Client: An asparagine sits between a strand and a helix at this site on a PqqD family protein from candidate-phyla bacteria. How should a nanobody engage it and its neighbours?

The target is: MGGLAVGRLSLDTRVSQNPEVVSREVEGEFVLLDLESATYFGLNQVGSRVWTLVSELGSLRKVCEAMEREYAVPREQLERDVLSLARELRDKGLLVVARDGP

The starting nanobody is: QVQLAESGGGLVQPGGSLRLSCSASGGSFSFFDMGWYRQAPGKQRELVASIRAIKGGRTNYADSVKGRFTISRDNVEKRVYLEMNNLKPEDTAVYYCNARGFIDSYWGQGTQVTVSS

Consultant: That is target N44, numbering sequentially along each chain rather than by an antibody scheme. All structures and binding effects here come from computation, not measurement. Each mutant is compared with the reference, the best design so far.

Client: What does F102N in CDR3 do?

Consultant: The predicted effect is positive, so it becomes the reference. The phenylalanine lies against target V46 and L85, with a backbone hydrogen bond to N44. Asparagine touches L43 and L85 and bonds to the N44 backbone, suggesting that a compact polar group suits this spot.

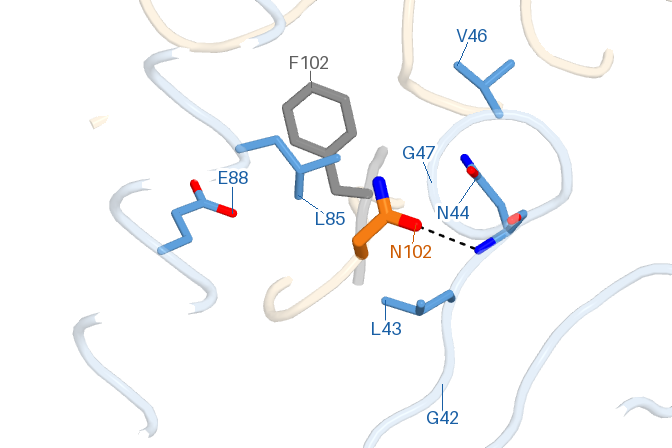
F102N near target L43, N44 and L85, with the old side chain gray, the new one orange and target residues blue. In every panel, a dashed line is a polar contact in that particular model; the text follows the consensus of the predictions, so the two can differ.

Client: And K55D in CDR2 with R100K in CDR3?

Consultant: The pair is expected to enhance affinity and is carried forward. Position 55 leaves target Y71, and position 100 gives up its salt bridge to target E29. These losses do not explain the gain.

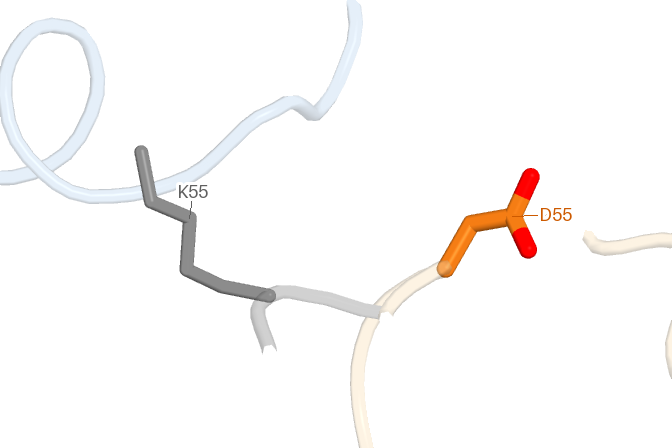
K55D, with the old binder laid onto the new pose and no target residue close enough to draw.

Client: What about F31L in CDR1?

Consultant: It is expected to reduce affinity, so F31 stays. The ring nestles among target V46, M67, L78, D81, V82 and L85. Leucine no longer reaches M67 or L78, probably leaving this largely hydrophobic pocket underfilled.

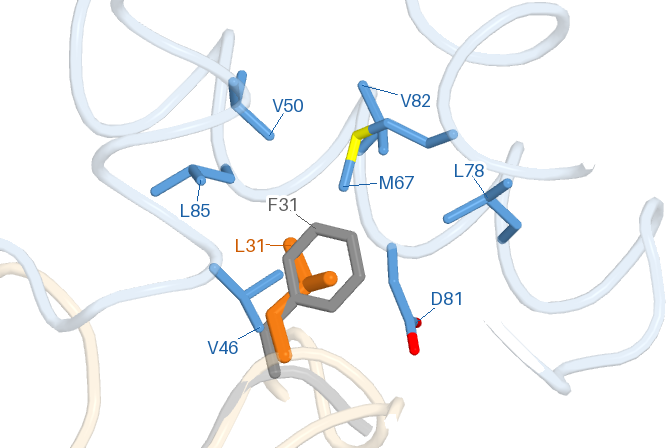
F31L among target V46, M67, L78, V82 and L85.

Client: Suppose S28F in CDR1 accompanies N102S?

Consultant: The predicted effect is strongly negative. In the reference, binder S28 hydrogen-bonds to the target helix at D81, S84 and L85, while N102 holds the target's N44 backbone. The mutant cannot be placed reliably, so its contacts are unknown.

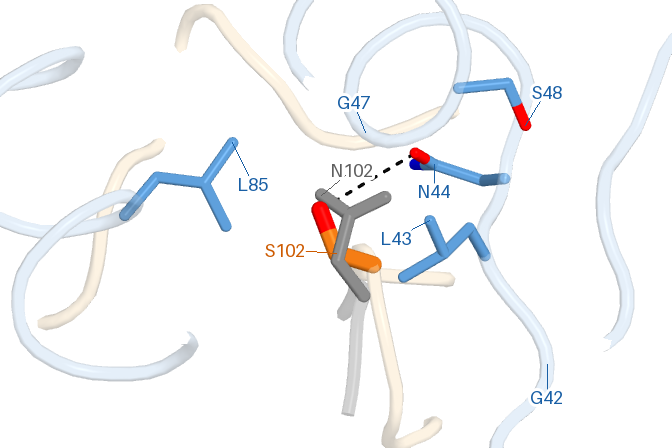
N102S near target L43, N44 and L85.

Client: How about F31R with N102Y?

Consultant: Expected affinity falls sharply, and no dependable binding geometry emerges. Putting a charge in the pocket that binder F31 fills is plausibly costly, but the tyrosine may contribute too.

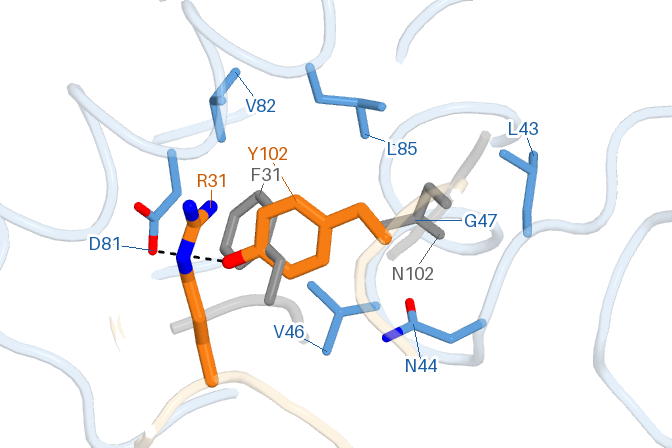
N102Y and F31R near target N44, V46, D81 and L85.

Client: What happens with S28N plus I54L in CDR2?

Consultant: The predicted effect is positive, and both join the reference. Binder N28 keeps a hydrogen bond to target S84 and trades bonds to the helix backbone for broader packing across D81, S84 and L85. Binder L54 touches target V46, Y71 and V73, as isoleucine does. The contacts change more at 28, though neither substitution is isolated.

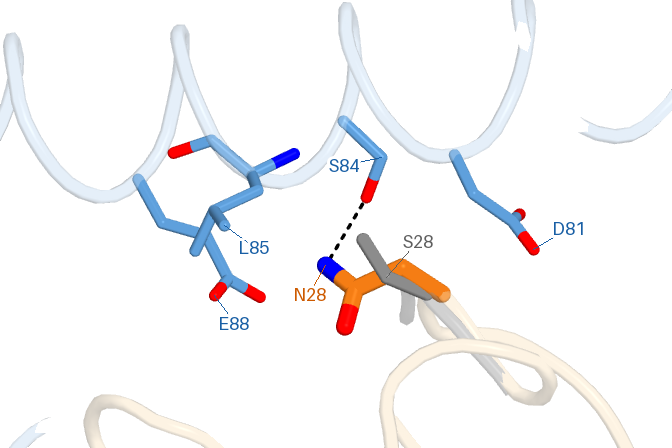
S28N beside target D81, S84, L85 and E88.

Client: And A53P in CDR2 with N102G?

Consultant: They are expected to reduce affinity. Proline preserves alanine's contact with target V46. Glycine bonds to target N44 through its backbone but has no side chain to rest against L43 and L85, a possible reason for the decline.

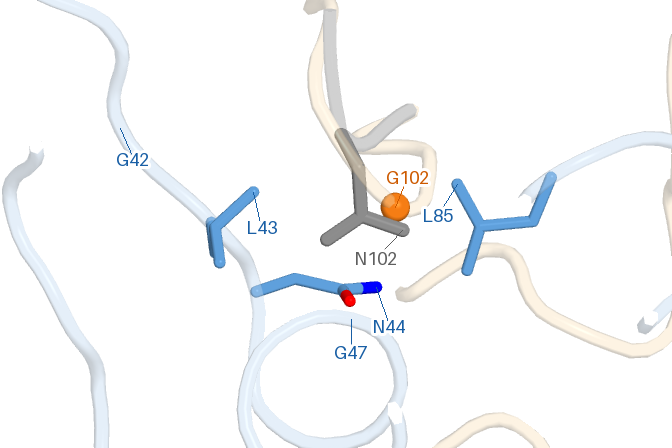
N102G near target L43, N44 and L85.

Client: What if R52Q in CDR2 comes with the reversion N102F?

Consultant: The prediction is strongly negative. The shorter glutamine loses arginine's hydrogen bond to target Q45. Phenylalanine exchanges target L43 for V46 and G47, retaining a backbone bond to N44. This fits the earlier preference for asparagine, although both substitutions may matter.

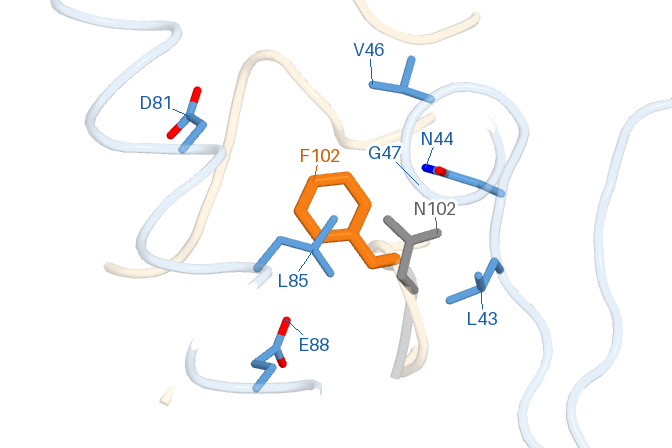
N102F near target L43, N44, V46, G47 and L85.

Client: How does L54M fare with Y106N in CDR3?

Consultant: This mutant is expected to enhance affinity and becomes the reference. Methionine covers the same target patch as leucine, V46, Y71 and V73, while neither residue at 106 makes lasting contact. The flexible methionine may fit more snugly, but the contacts leave the cause open.

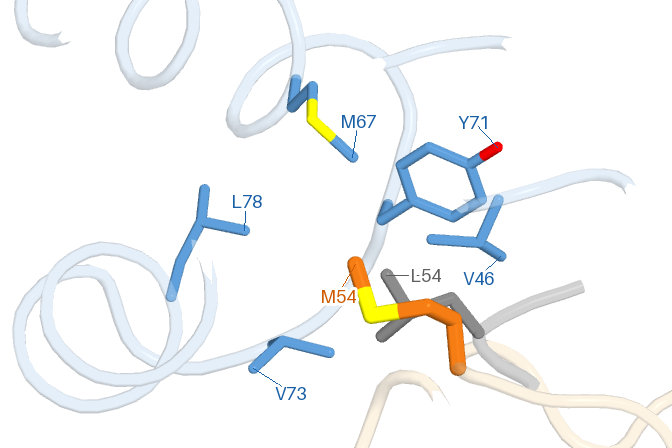
L54M beside target V46, Y71 and V73.

Client: What about N28T with N102M?

Consultant: A large reduction in affinity is predicted. Threonine retains only target D81, losing the hydrogen bonds that the reference's N28 makes to S84 and E88. Methionine gains target V46, G47 and D81 but leaves L43 and holds N44 only backbone to backbone. Its extra packing apparently cannot offset the losses.

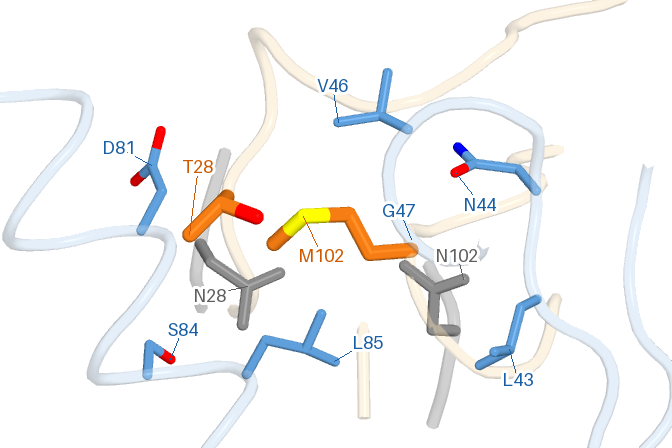
N102M and N28T near target N44, V46, D81, S84 and L85.

Client: And N28S together with R52T?

Consultant: The predicted effect is strongly negative. Serine touches only D81 on the target helix, and threonine falls short of target Q45. Both shorter side chains surrender hydrogen bonds, so either could be responsible.

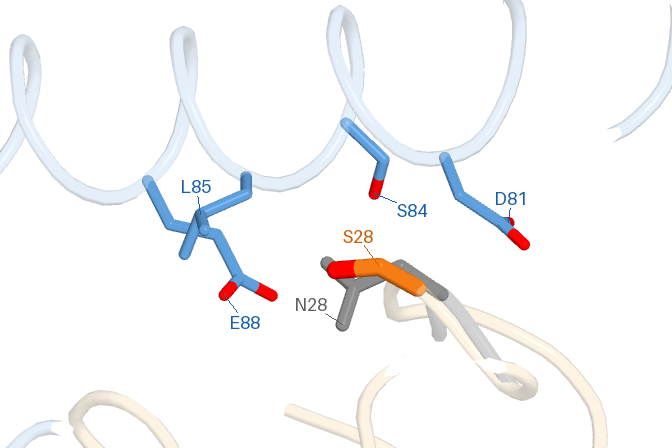
N28S beside target D81, S84, L85 and E88.

Client: What do F29Y and D33E do in CDR1?

Consultant: They are expected to reduce affinity greatly. Either ring at binder position 29 merely grazes target D81, while glutamate loses most of aspartate's contact with target N44. Binder N102 also loses a hydrogen bond there, so the longer acid may disturb the fit around N44.

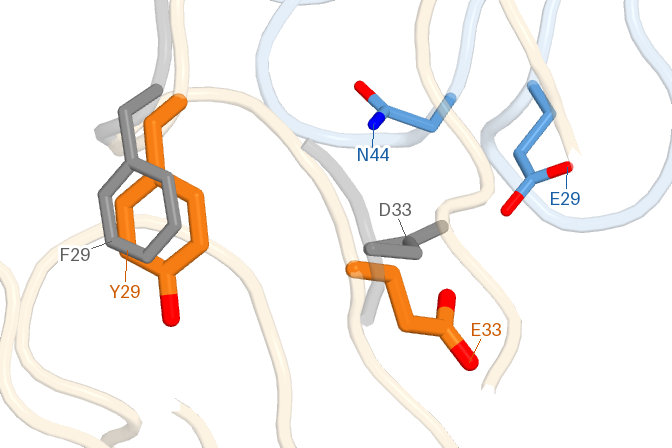
D33E and F29Y with target E29 and N44.

Client: What does N28L do alone?

Consultant: Its predicted effect is strongly negative. Leucine still lies against target D81, S84 and L85, and its backbone bonds to D81, but the hydrogen bonds to S84 and E88 vanish. Since the side chains are similar in size, this points to the value of asparagine's polar amide.

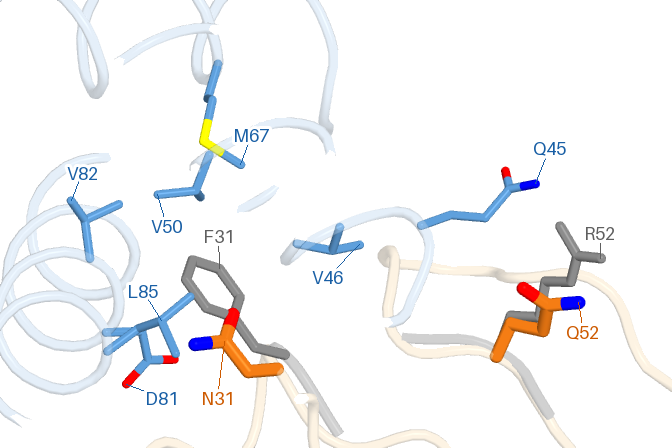
F31N and R52Q, the mutant discussed next, laid onto the earlier design's pose near target Q45, V46, M67 and L85.

Client: How about F31N with R52Q?

Consultant: Predicted affinity drops steeply. The mutant has no trustworthy pose to interpret, but it removes both the pocket-filling ring and the arginine that reaches target Q45.

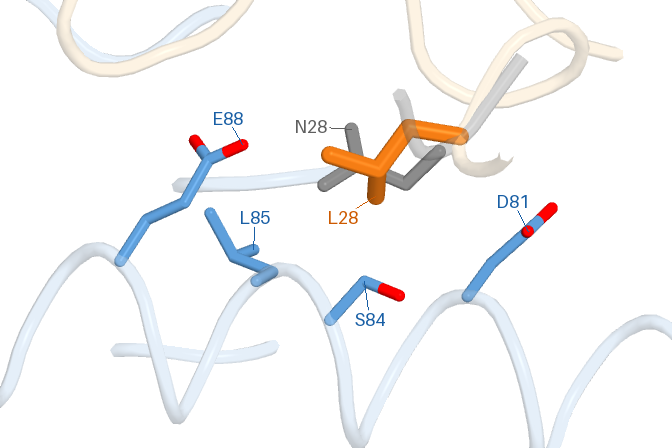
N28L, from the preceding mutant, beside target D81, S84, L85 and E88.

Client: Suppose CDR2 takes A53W and M54V?

Consultant: The pair is expected to reduce affinity substantially. Tryptophan extends beyond target V46 to Y71, V73, L78 and D81, while valine keeps only Y71. The binder shifts, and its N28 loses packing against target D81, so the bulky ring may be displacing its neighbours.

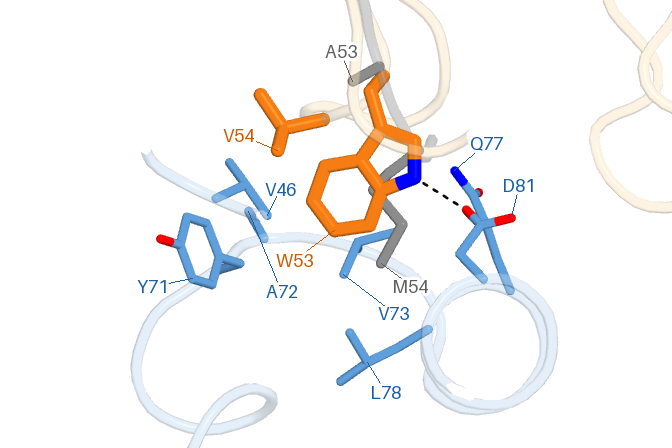
A53W and M54V near target V46, Y71, V73 and D81, with the old binder laid onto the new pose.

Client: And N28S combined with F31L?

Consultant: The computed effect is strongly negative. Serine keeps the bond to target S84 but loses E88 and L85. Leucine withdraws from target V46, M67, L78 and V82, consistent with the poorer pocket filling seen for F31L alone.

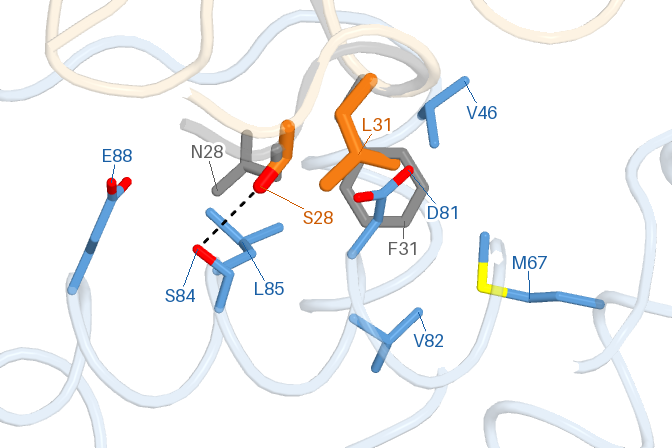
F31L and N28S near target V46, M67, D81, S84 and L85.

Client: What about D33Y with N102P?

Consultant: Much lower affinity is expected. Tyrosine adds a hydrogen bond to target Q45, but proline loses target L43 and has no side-chain amide to offer N44. That loss may outweigh the new bond, though the tyrosine's bulk could also hurt.

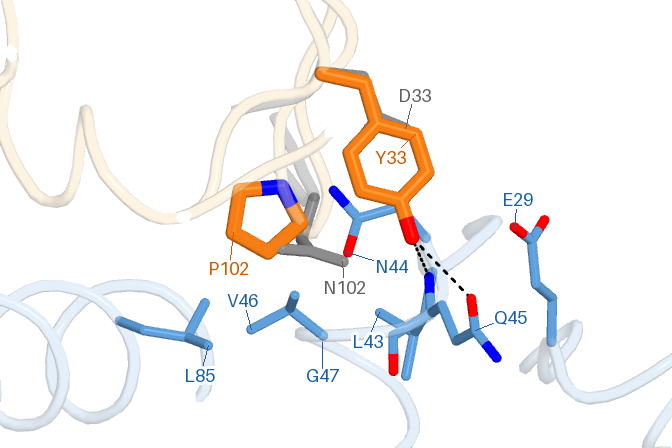
N102P and D33Y near target L43, N44, Q45 and L85.

Client: And N28T with M54K?

Consultant: This mutant is predicted to reduce affinity markedly. Threonine touches target S84 and L85 without asparagine's hydrogen bonds. Lysine keeps target Y71 but trades V46 and V73 for Q45, perhaps because its charge suits the hydrophobic patch poorly.

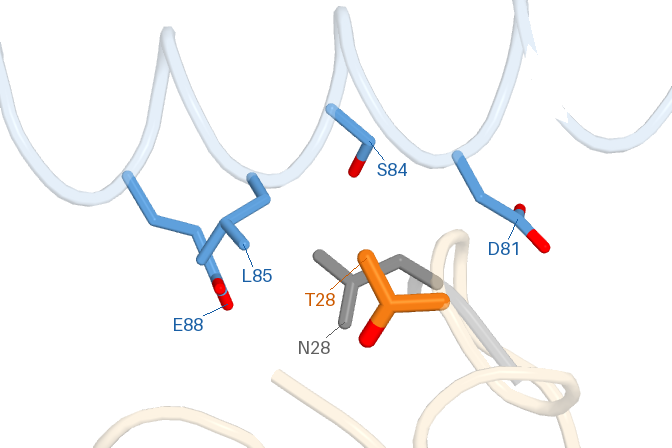
N28T beside target D81, S84, L85 and E88.

Client: Which design comes out best overall?

Consultant: The one carrying S28N, I54M, K55D, R100K, F102N and Y106N. It is predicted to bind far better than the start, with a confidently modelled interface.

Its sequence is: QVQLAESGGGLVQPGGSLRLSCSASGGNFSFFDMGWYRQAPGKQRELVASIRAMDGGRTNYADSVKGRFTISRDNVEKRVYLEMNNLKPEDTAVYYCNAKGNIDSNWGQGTQVTVSS

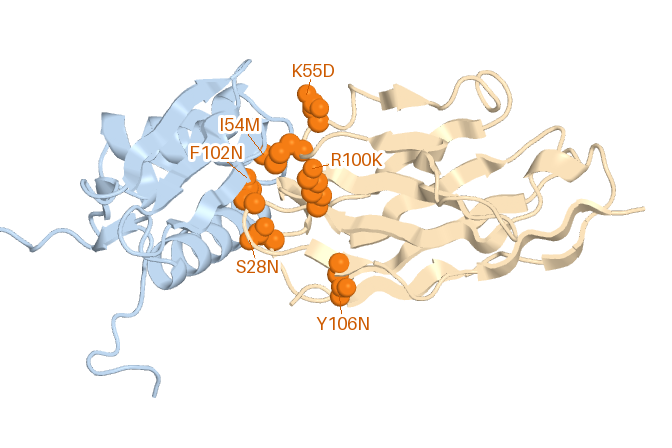
The final complex, with the target pale blue, the binder pale orange and side chains that differ from the start as orange spheres.

Client: So what does this target want from a binder?

Consultant: The predictions favor phenylalanine at binder position 31, filling the pocket around target M67 and L78, between two asparagines: N28 bonding to target S84 and E88, and N102 engaging target N44. Single substitutions support each of these choices.

With less certainty, because the evidence comes from pairs, they favor arginine at 52 reaching target Q45, compact residues at 33 and 53, and a flexible hydrophobic side chain at 54 against target V46, Y71 and V73. They argue against shrinking or charging position 31, replacing either asparagine with a hydrophobic residue, and adding bulk at 53 or charge at 54.